# Side-chain substitutions in a minibinder against an Hpt domain protein

The site on this Hpt domain protein from Pseudomonadota poses a problem of mixed chemistry. It is largely helical, and its aromatic and aliphatic side chains lie among glycines, glutamines and acidic residues. A binder has to cover the nonpolar surface while accommodating the polar groups beside it.

Target sequence: MSIDGFESLLALYRMSLKDSRQRVRRYWEALGSGELAEQEVEATVNDLRSQLHKLAGSAGSYGFDGLGDQARAMERFWMTWLAHSPNRRPGAAQAGRSLDGNYQRLLKMLDDAIAVASQASQAQE

Starting binder sequence: SDEEFREGIEYLIRVARQLGIPESEIEELVEEHVRLYEEAGGRNAEKILKEMLKPIMRQAAERIEAQ

Predicted starting complex, target first:
Amino acid sequence: MSIDGFESLLALYRMSLKDSRQRVRRYWEALGSGELAEQEVEATVNDLRSQLHKLAGSAGSYGFDGLGDQARAMERFWMTWLAHSPNRRPGAAQAGRSLDGNYQRLLKMLDDAIAVASQASQAQE
Amino acid sequence: SDEEFREGIEYLIRVARQLGIPESEIEELVEEHVRLYEEAGGRNAEKILKEMLKPIMRQAAERIEAQ
């Protein structure tokens, strides 16, 4: 991979991190709002799970092992939640409240990774 | 190729400096990955450069977290 390939790779990853942060926050807030129709709740949880899967799959390639581990743990939680029928699981808003500490930690790790990736992109020849 | 690897190393040194990694730690990373490249017979430049990026980004993130 050439130097230009590395620069493009880092720029794309930075953009991906920013997009993931925005989507995760949006889905999380929607689940906590209590305003989603029942069928929208499961779709939103699955969209959130998918973003967490994406983060978990890529973060280690850039040395962000903590971010990856945090995303994987939260993905596993929501996968388990989806696997239970509605009458055998907490509501998504309640589940989200129980994970608030994990969520805030994930956002902090995302912000730190974005800061590192942004600063790395300022390297010049 | 040797040229590709050398250019990649120079780029990663600039990235590490931009991220505030101490020169002594940058030197250790360079020596380690040059050794790996030589042990591979001058092959695997892209793979080795990608592996070098990880500790650079990890250390930078750890420094932010410690603050």
């Amino acid at each position: 991979m050439s130097i230009d390939g590395f620069e493009s790779l880092l720029a794309l990853y930075r953009m991906s991190l920013k997009d993931s942060r925005q989507r995760v926050r949006r889905y999380w807030e929607a689940l906590g709002s209590g305003e989603l129709a029942e069928q929208e709740v499961e779709a939103t949880v699955n969209d959130l799970r998918s973003q967490l899967h994406k983060l978990a799959g890529s973060a280690g390639s850039y040395g962000f092992d903590g971010l990856g581990d945090q995303a994987r743990a939260m993905e596993r939680f929501w996968m388990t939640w989806l696997a239970h029928s509605p009458n055998r699981r907490p509501g998504a808003a309640q589940a989200g409240r129980s994970l608030d500490g994990n969520y805030q930690r994930l956002l902090k790790m995302l912000d730190d990774a974005i800061a590192v990736a942004s600063q790395a992109s300022q390297a010049q020849e | 190729s040797d040229e590709e690897f050398r250019e990649g190393i120079e780029y990663l040194i600039r990235v590490a400096r931009q991220l505030g990694i101490p020169e002594s730690e940058i030197e250790e990373l360079v020596e380690e990955h040059v050794r790996l490249y030589e042990e591979a017979g001058g092959r695997n430049a892209e793979k080795i450069l990608k592996e070098m990026l990880k500790p650079i980004m990890r250390q930078a993130a750890e420094r932010i977290e410690a603050q």

The 67-residue binder meets the target with helices 1 and 3. All structures and binding effects described here are computed by a model, not measured. Each mutant is made from, and compared with, the best design so far, called the incumbent. Substitutions are always in the binder, and target residues are identified as such.

## 1. Val15 to Phe

Changing Val15 to Phe in helix 1 is expected to hurt binding. Valine rests on target Ala120 and Ala123, and the ring keeps both while reaching target Leu10 and Gln119. Binder Tyr11 and Leu12 also gain contacts, but Arg14 lets go of target Gln124 and Leu19 of target Ala120. The larger side chain may win its extra reach by displacing its neighbours.

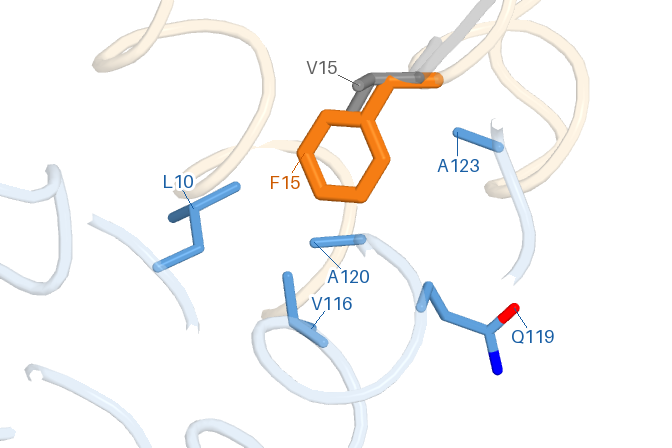
Val15 to Phe, with the old side chain in gray, the new one in orange, and target Leu10, Val116, Gln119, Ala120 and Ala123 in blue. Only one of the repeated predictions is pictured each time, with dashes for its possible hydrogen bonds; only those that persist from model to model count as bonds in the text.

## 2. Met57 to His

The mutant with Met57 to His in helix 3 is far inferior by the score. Methionine spans target Tyr62, Phe64, Val116, Ala117 and Ala120. Histidine adds a hydrogen bond to the backbone of target Tyr62 but loses both alanines, and binder Arg14 and Lys50 lose contacts too. A rigid, polar ring probably fills this nonpolar patch less well than a flexible thioether chain.

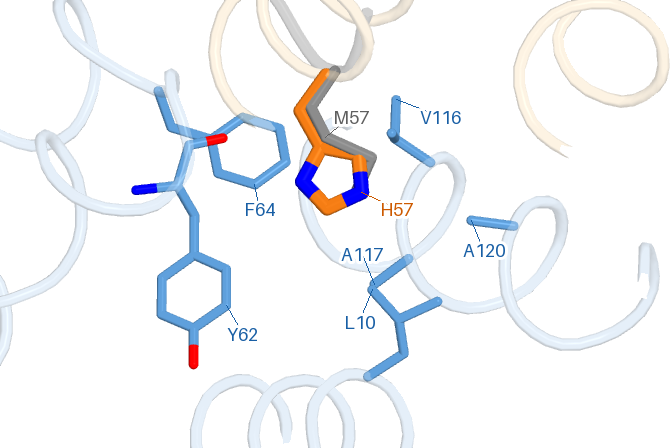
Met57 to His, shown with target Leu10, Tyr62, Phe64, Val116, Ala117 and Ala120.

## 3. Leu53 to Tyr

Leu53 to Tyr, one turn earlier in helix 3, is expected to hurt considerably. Both side chains lie against target Tyr62, so the added bulk finds no new partner. Meanwhile binder Met57 loses target Ala117, and Arg14 loses target Gln124. The phenol ring may be too large to sit here without disturbing the surrounding fit.

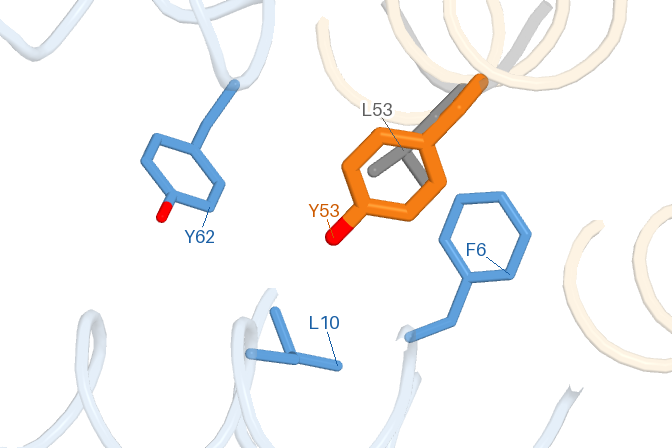
Leu53 to Tyr beside target Phe6, Leu10 and Tyr62.

## 4. Leu49 to Pro, Leu53 to Gly, Arg58 to Lys and Ile64 to Tyr

Together, Leu49 to Pro, Leu53 to Gly, Arg58 to Lys and Ile64 to Tyr give a far inferior score. The model cannot place this mutant reliably, so its contacts are unknown. In the incumbent, the two leucines cover target Phe6 and Tyr62, Arg58 pairs with target Asp65, and Ile64 touches target Asp112. Proline and glycine remove nonpolar bulk and can destabilize a helix, but no single substitution can be blamed.

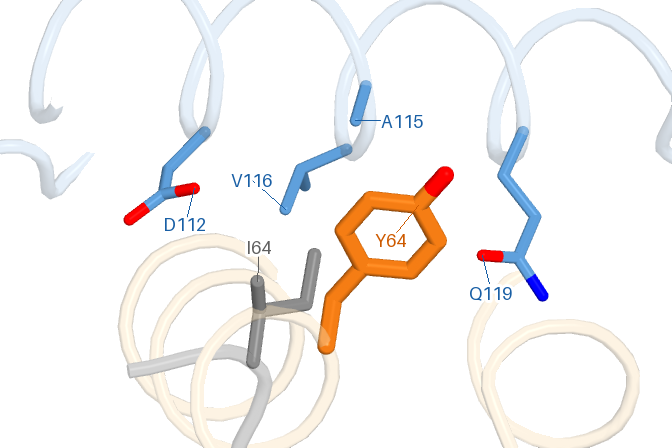
Ile64 to Tyr, with the mutant laid onto the earlier design's pose, near target Asp112, Ala115, Val116 and Gln119.

## 5. Gly8 to Ala, Leu53 to Tyr, Lys54 to Tyr and Ala61 to Leu

The combination of Gly8 to Ala, Leu53 to Tyr, Lys54 to Tyr and Ala61 to Leu is expected to hurt greatly. Again no trustworthy binding arrangement emerges. In the incumbent, Gly8 has no consistent partner, Leu53 meets target Tyr62, Lys54 lies along target Ser61 and Gly63, and Ala61 meets target Phe64. Three enlargements on helix 3 may crowd the interface, although Tyr53 is already very costly alone.

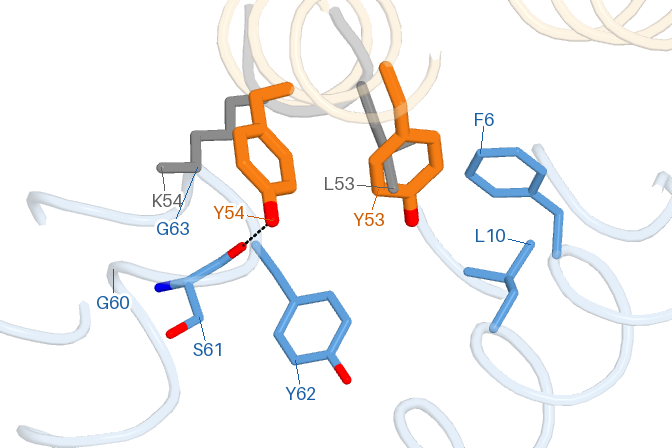
Lys54 to Tyr and Leu53 to Tyr, with target Phe6, Leu10, Gly60, Ser61, Tyr62 and Gly63.

## 6. Glu65 to Leu

With Glu65 to Leu, near the end of helix 3, the design is far inferior by the score. Glutamate only grazes target Asp112, and leucine is similarly marginal against target Lys108 and Asp112. Binder Ile64 gains target Val116, while Lys50 loses target Phe6. A nonpolar group may be ill suited to this charged rim, but the contacts do not explain so large a drop.

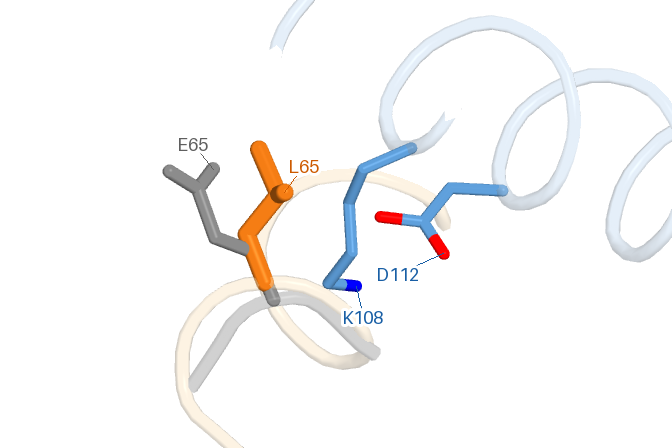
Glu65 to Leu near target Lys108 and Asp112.

## 7. Ala61 to Val

Ala61 to Val in helix 3 is expected to help, and this mutant becomes the incumbent. Alanine reaches only target Phe64, whereas valine also touches target Val116. Its two extra methyl groups plausibly fill space between these nonpolar side chains. The gain comes despite looser packing of binder Arg14 on target Gln124 and of binder Ile64 on target Asp112.

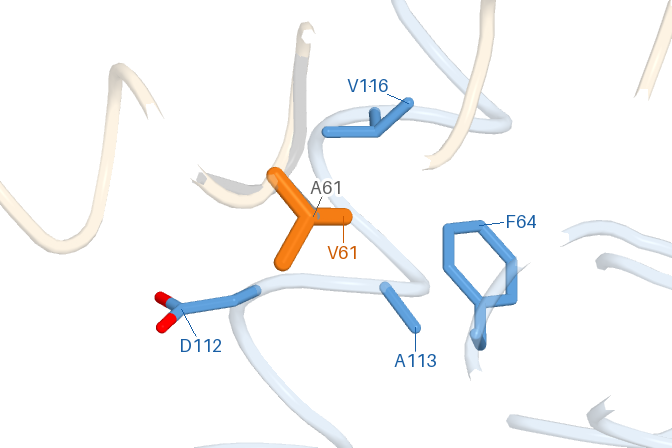
Ala61 to Val among target Phe64, Asp112, Ala113 and Val116.

## 8. Leu19 to Thr, Leu49 to Ile, Arg58 to Ile and Ile64 to Val

A mutant carrying Leu19 to Thr, Leu49 to Ile, Arg58 to Ile and Ile64 to Val is far inferior to the new incumbent by the score. Its placement is too uncertain for contacts to be read. The substitutions shorten the side chain covering target Val116, Gln119 and Ala120, reshape one on target Phe6, remove the charge paired with target Asp65, and trim the marginal Ile64. All four new residues are β-branched, which may also strain the helices. Their effects cannot be separated.

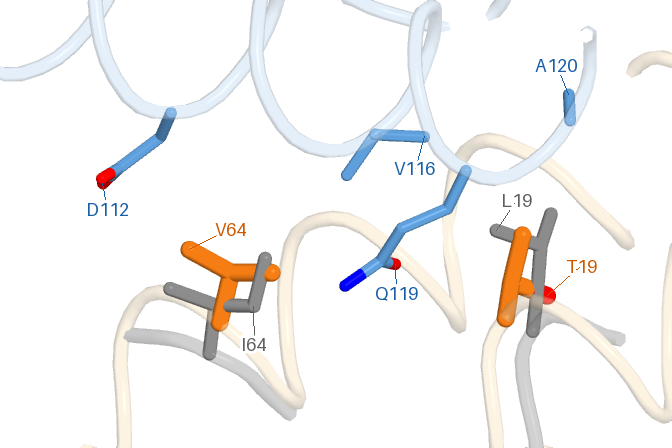
Leu19 to Thr and Ile64 to Val, with target Asp112, Val116, Gln119 and Ala120.

## 9. Tyr11 to Phe, Leu19 to Ser, Glu46 to Ala and Ala60 to Ser

Making Tyr11 to Phe, Leu19 to Ser, Glu46 to Ala and Ala60 to Ser at once is expected to hurt substantially. The ring at 11 keeps target Ile3 and Phe6 but trades target Glu7 and Leu10 for Ala123 and Gln124. Ser19 retains only a faint contact with target Gln119, and Ser60 stays on target Val116. Ala46 hardly reaches target Met1, which binder Glu4 also releases. Lost nonpolar cover at 19 is one plausible contributor.

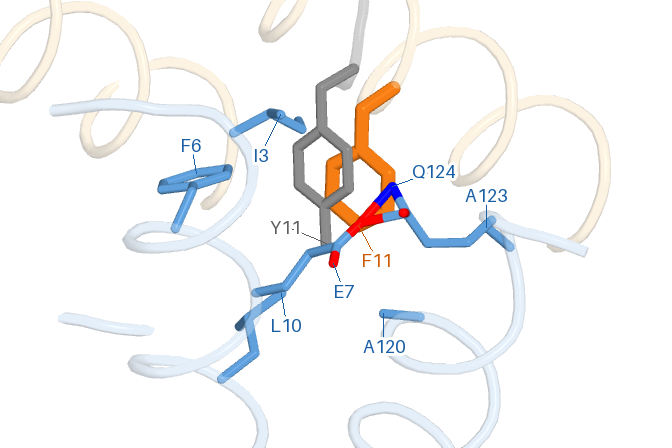
Tyr11 to Phe, with target Ile3, Phe6, Glu7, Leu10, Ala120, Ala123 and Gln124.

## 10. Tyr11 to Phe, Gln18 to Phe, Glu46 to Ala and Leu49 to Phe

The score is far inferior for Tyr11 to Phe combined with Gln18 to Phe, Glu46 to Ala and Leu49 to Phe. Phe11 gives up target Ile3 and Leu10 and gains target Gln124. Phe18 keeps the glutamine's packing partners but not its backbone hydrogen bond to target Gln119. Phe49 only brushes target Phe6, and target Met1 keeps Ala46 but loses binder Glu4. The ring at 11 shifts in both mutants lacking its hydroxyl, hinting that this group helps position it, though neither isolates the change.

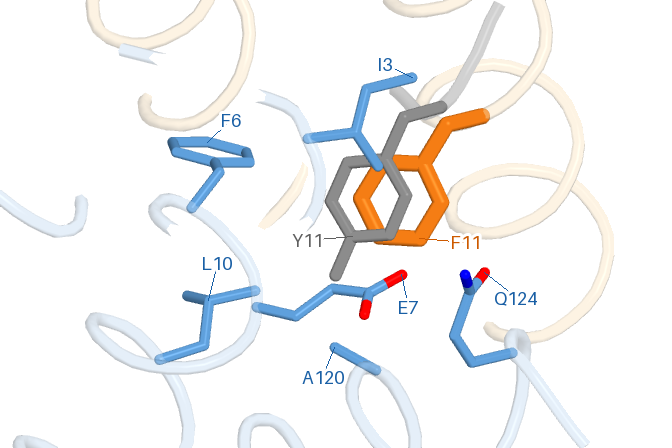
Tyr11 to Phe in this mutant, with target Ile3, Phe6, Glu7, Leu10, Ala120 and Gln124.

## 11. Ala60 to Met

Lengthening Ala60 to Met in helix 3 is expected to hurt a great deal. Methionine touches only target Val116, as alanine already does, while the distant binder Glu4 loses its hydrogen bond and packing with target Met1. A long side chain may shift the binder here, though the local contacts show no clear cause.

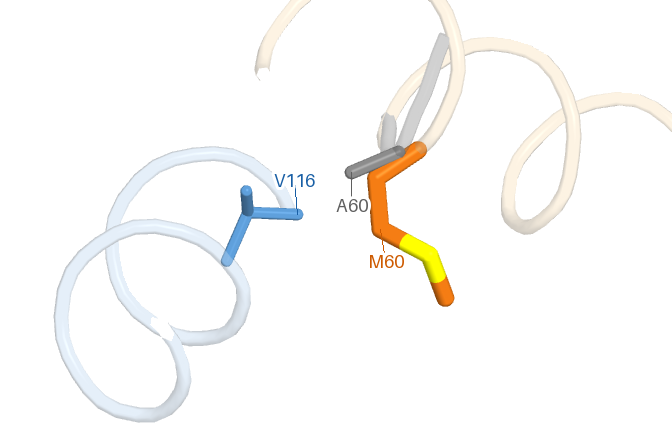
Ala60 to Met against target Val116.

## 12. Lys50 to Pro

Lys50 to Pro in helix 3 leaves the score essentially unchanged, and the incumbent stays. Lysine skims target Met1, Phe6 and Leu9, whereas proline settles against Phe6. Binder Val61 gains target Asp112, but Glu4 and Leu53 lose packing on target Met1 and Leu10, respectively. The new nonpolar contact may offset proline's usual cost to a helix.

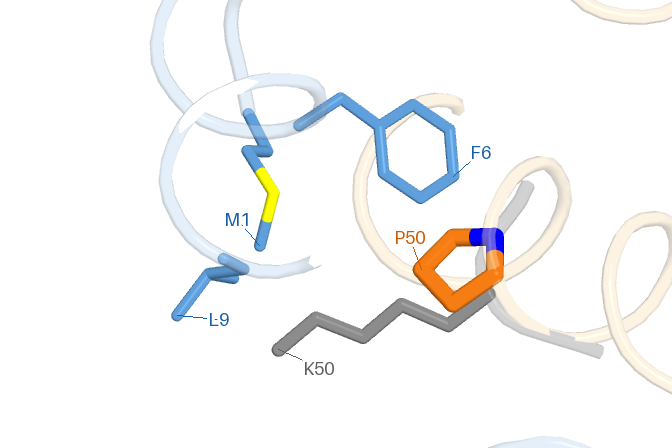
Lys50 to Pro near target Met1, Phe6 and Leu9.

## 13. Leu19 to Gln

Replacing Leu19 with Gln in helix 1 makes the design far inferior by the score. Leucine covers target Val116, Gln119 and Ala120. Glutamine donates a hydrogen bond to the backbone of Val116 but packs only against Gln119, and binder Met57 loses target Ala117. Even with another new hydrogen bond, from binder Gln18 to target Ala123, polar contacts appear a poor exchange for nonpolar cover.

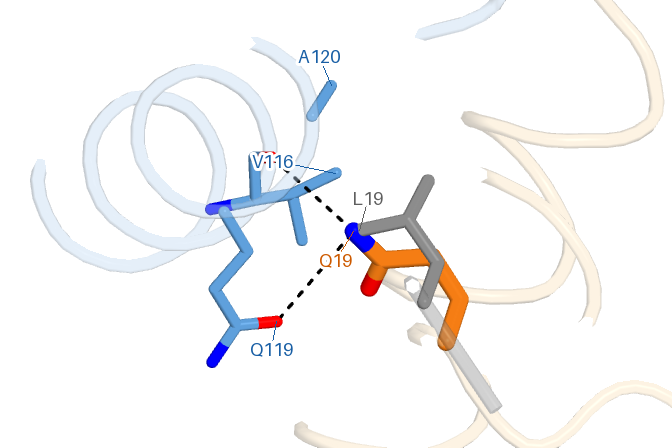
Leu19 to Gln, with target Val116, Gln119 and Ala120.

## 14. Glu46 to Ser

Glu46 to Ser, early in helix 3, is expected to make little difference and is not kept. Serine preserves the contact with target Met1 and adds a hydrogen bond to its backbone. Binder Lys50 and Leu53 also gain packing on target Met1 and Phe6, respectively. The target's N-terminus may be too mobile for a bond there to count for much.

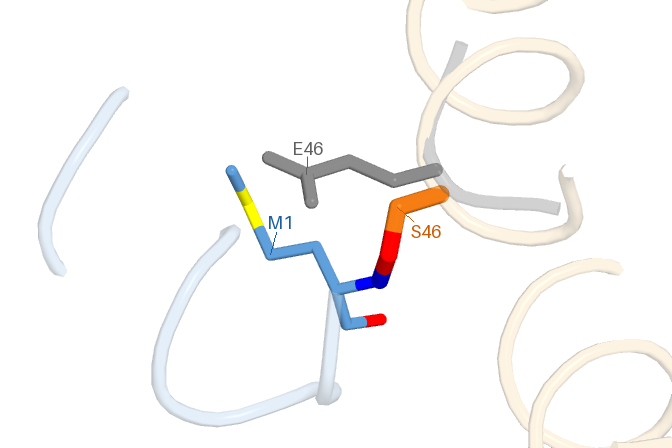
Glu46 to Ser beside target Met1.

## 15. Leu49 to His

The mutant with Leu49 to His in helix 3 scores about level with the incumbent, which is retained. Histidine lies against target Phe6 as leucine does and adds a hydrogen bond to the backbone of target Met1. Binder Lys50 gains packing on that methionine as Glu4 loses it. This position seems to accept a polar ring that maintains the Phe6 contact.

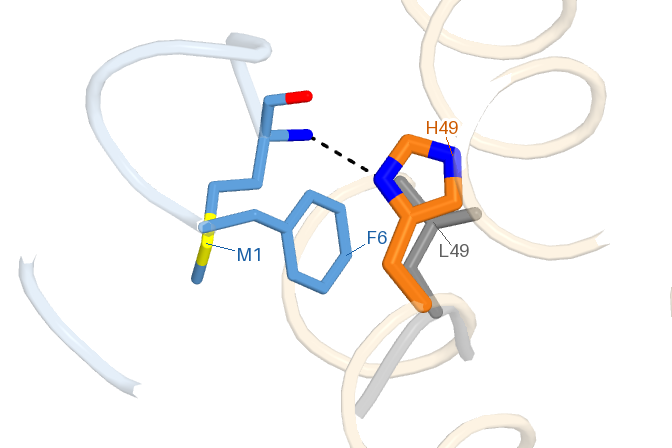
Leu49 to His, with target Met1 and Phe6.

## 16. Gln18 to Arg, Pro55 to Gln, Ile64 to Arg and Glu65 to Gln

Jointly, Gln18 to Arg, Pro55 to Gln, Ile64 to Arg and Glu65 to Gln are expected to help, and all four pass into the new incumbent. Arg64 turns a marginal contact into a salt bridge with target Asp112, while Gln65 removes a negative charge close to that aspartate. Arg18 keeps the packing on target Gln119, Gln122 and Ala123, without the backbone hydrogen bond. Position 55 has no consistent target partner either way, but losing proline may steady helix 3.

Better charge matching is a plausible explanation, though no substitution can be credited alone. Removing the charge at 65 is not sufficient in itself, since leucine does so too and scores far lower.

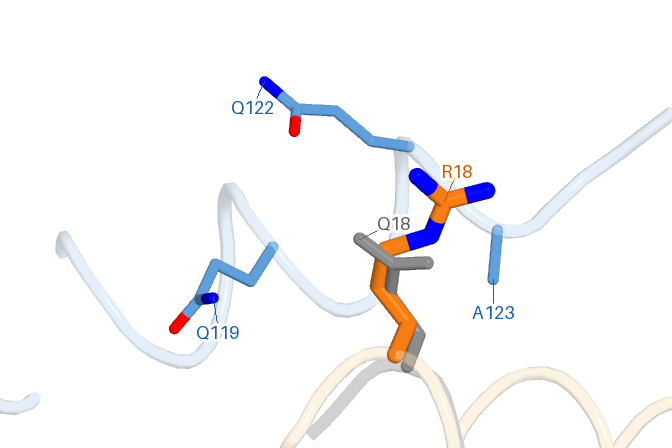
Gln18 to Arg along target Gln119, Gln122 and Ala123.

## 17. Arg58 to Tyr

Arg58 to Tyr in helix 3 is inferior by the score. Tyrosine still lies over target Gly63 but cannot form arginine's salt bridge with target Asp65. Binder Lys54 also loses packing on target Tyr62 and Gly63, and Val61 on target Asp112. The positive charge probably helps hold this stretch of helix against the target loop.

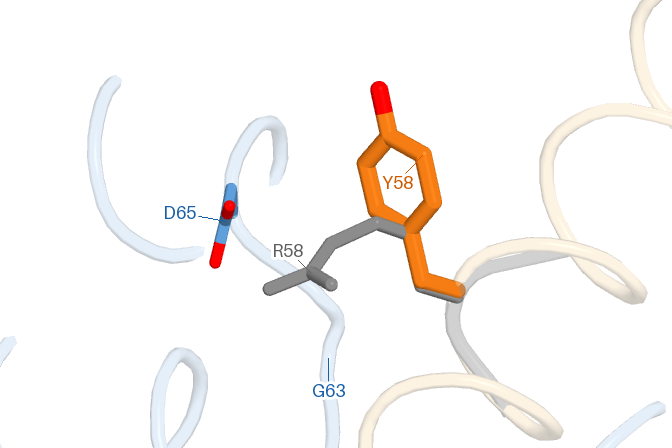
Arg58 to Tyr, with target Gly63 and Asp65.

## 18. Glu46 to Ile

Glu46 to Ile is expected neither to help nor to hurt appreciably, so glutamate remains. Isoleucine still touches target Met1 but lacks the hydrogen bond to its backbone that glutamate makes in this incumbent. Binder Lys54 also loses target Tyr62. As with serine, the result suggests that hydrogen bonding from position 46 matters little.

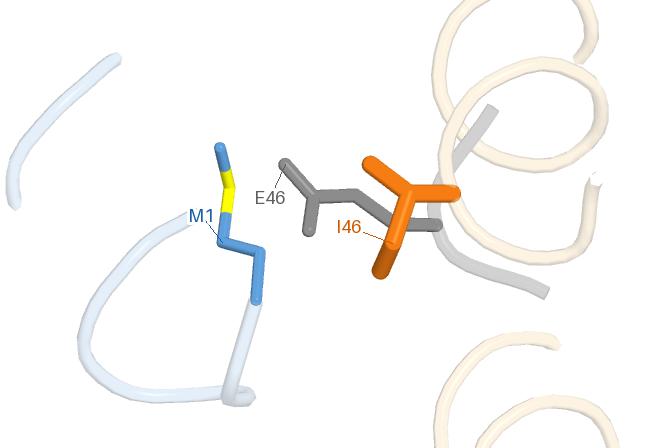
Glu46 to Ile beside target Met1.

## The resulting design

The best design overall is mutant 16, which carries Gln18 to Arg, Pro55 to Gln, Ala61 to Val, Ile64 to Arg and Glu65 to Gln. It is far superior to the starting binder by the score, and its interface is predicted with confidence.

Final binder sequence: SDEEFREGIEYLIRVARRLGIPESEIEELVEEHVRLYEEAGGRNAEKILKEMLKQIMRQAVERRQAQ

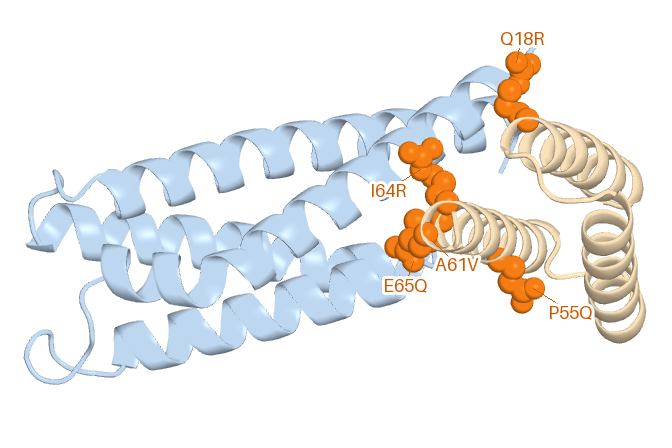
The final complex, with the target in pale blue, the binder in pale orange, and side chains that differ from the start as orange spheres.

## What the predictions favor

The predictions favor a closely fitted nonpolar centre. Binder Met57 spans target Leu10, Phe64, Val116, Ala117 and Ala120, flanked by Leu53 on target Phe6 and Leu10 and by Val61 on target Phe64 and Val116. A small residue at 60 suits the approach to that same valine. On helix 1, Val15 and Leu19 cover the target's C-terminal helix. Tyr11 lies on target Ile3 and Phe6 and forms a hydrogen bond to target Glu7, though it is never varied alone.

At the rim, the model favors positive charge opposite the target's aspartates: binder Arg58 for Asp65 and, on the evidence of a combined mutant only, binder Arg64 for Asp112, with a neutral, polar residue at 65. Binder positions 46, 49 and 50, near the target's N-terminus, tolerate the single substitutions tried without benefiting from them.

The changes predicted to weaken binding, and so to avoid, are large aromatics at 15 and 53, methionine at 60, leucine at 65, loss of the charge at 58, and polar residues at 19 or 57, even when these add a hydrogen bond.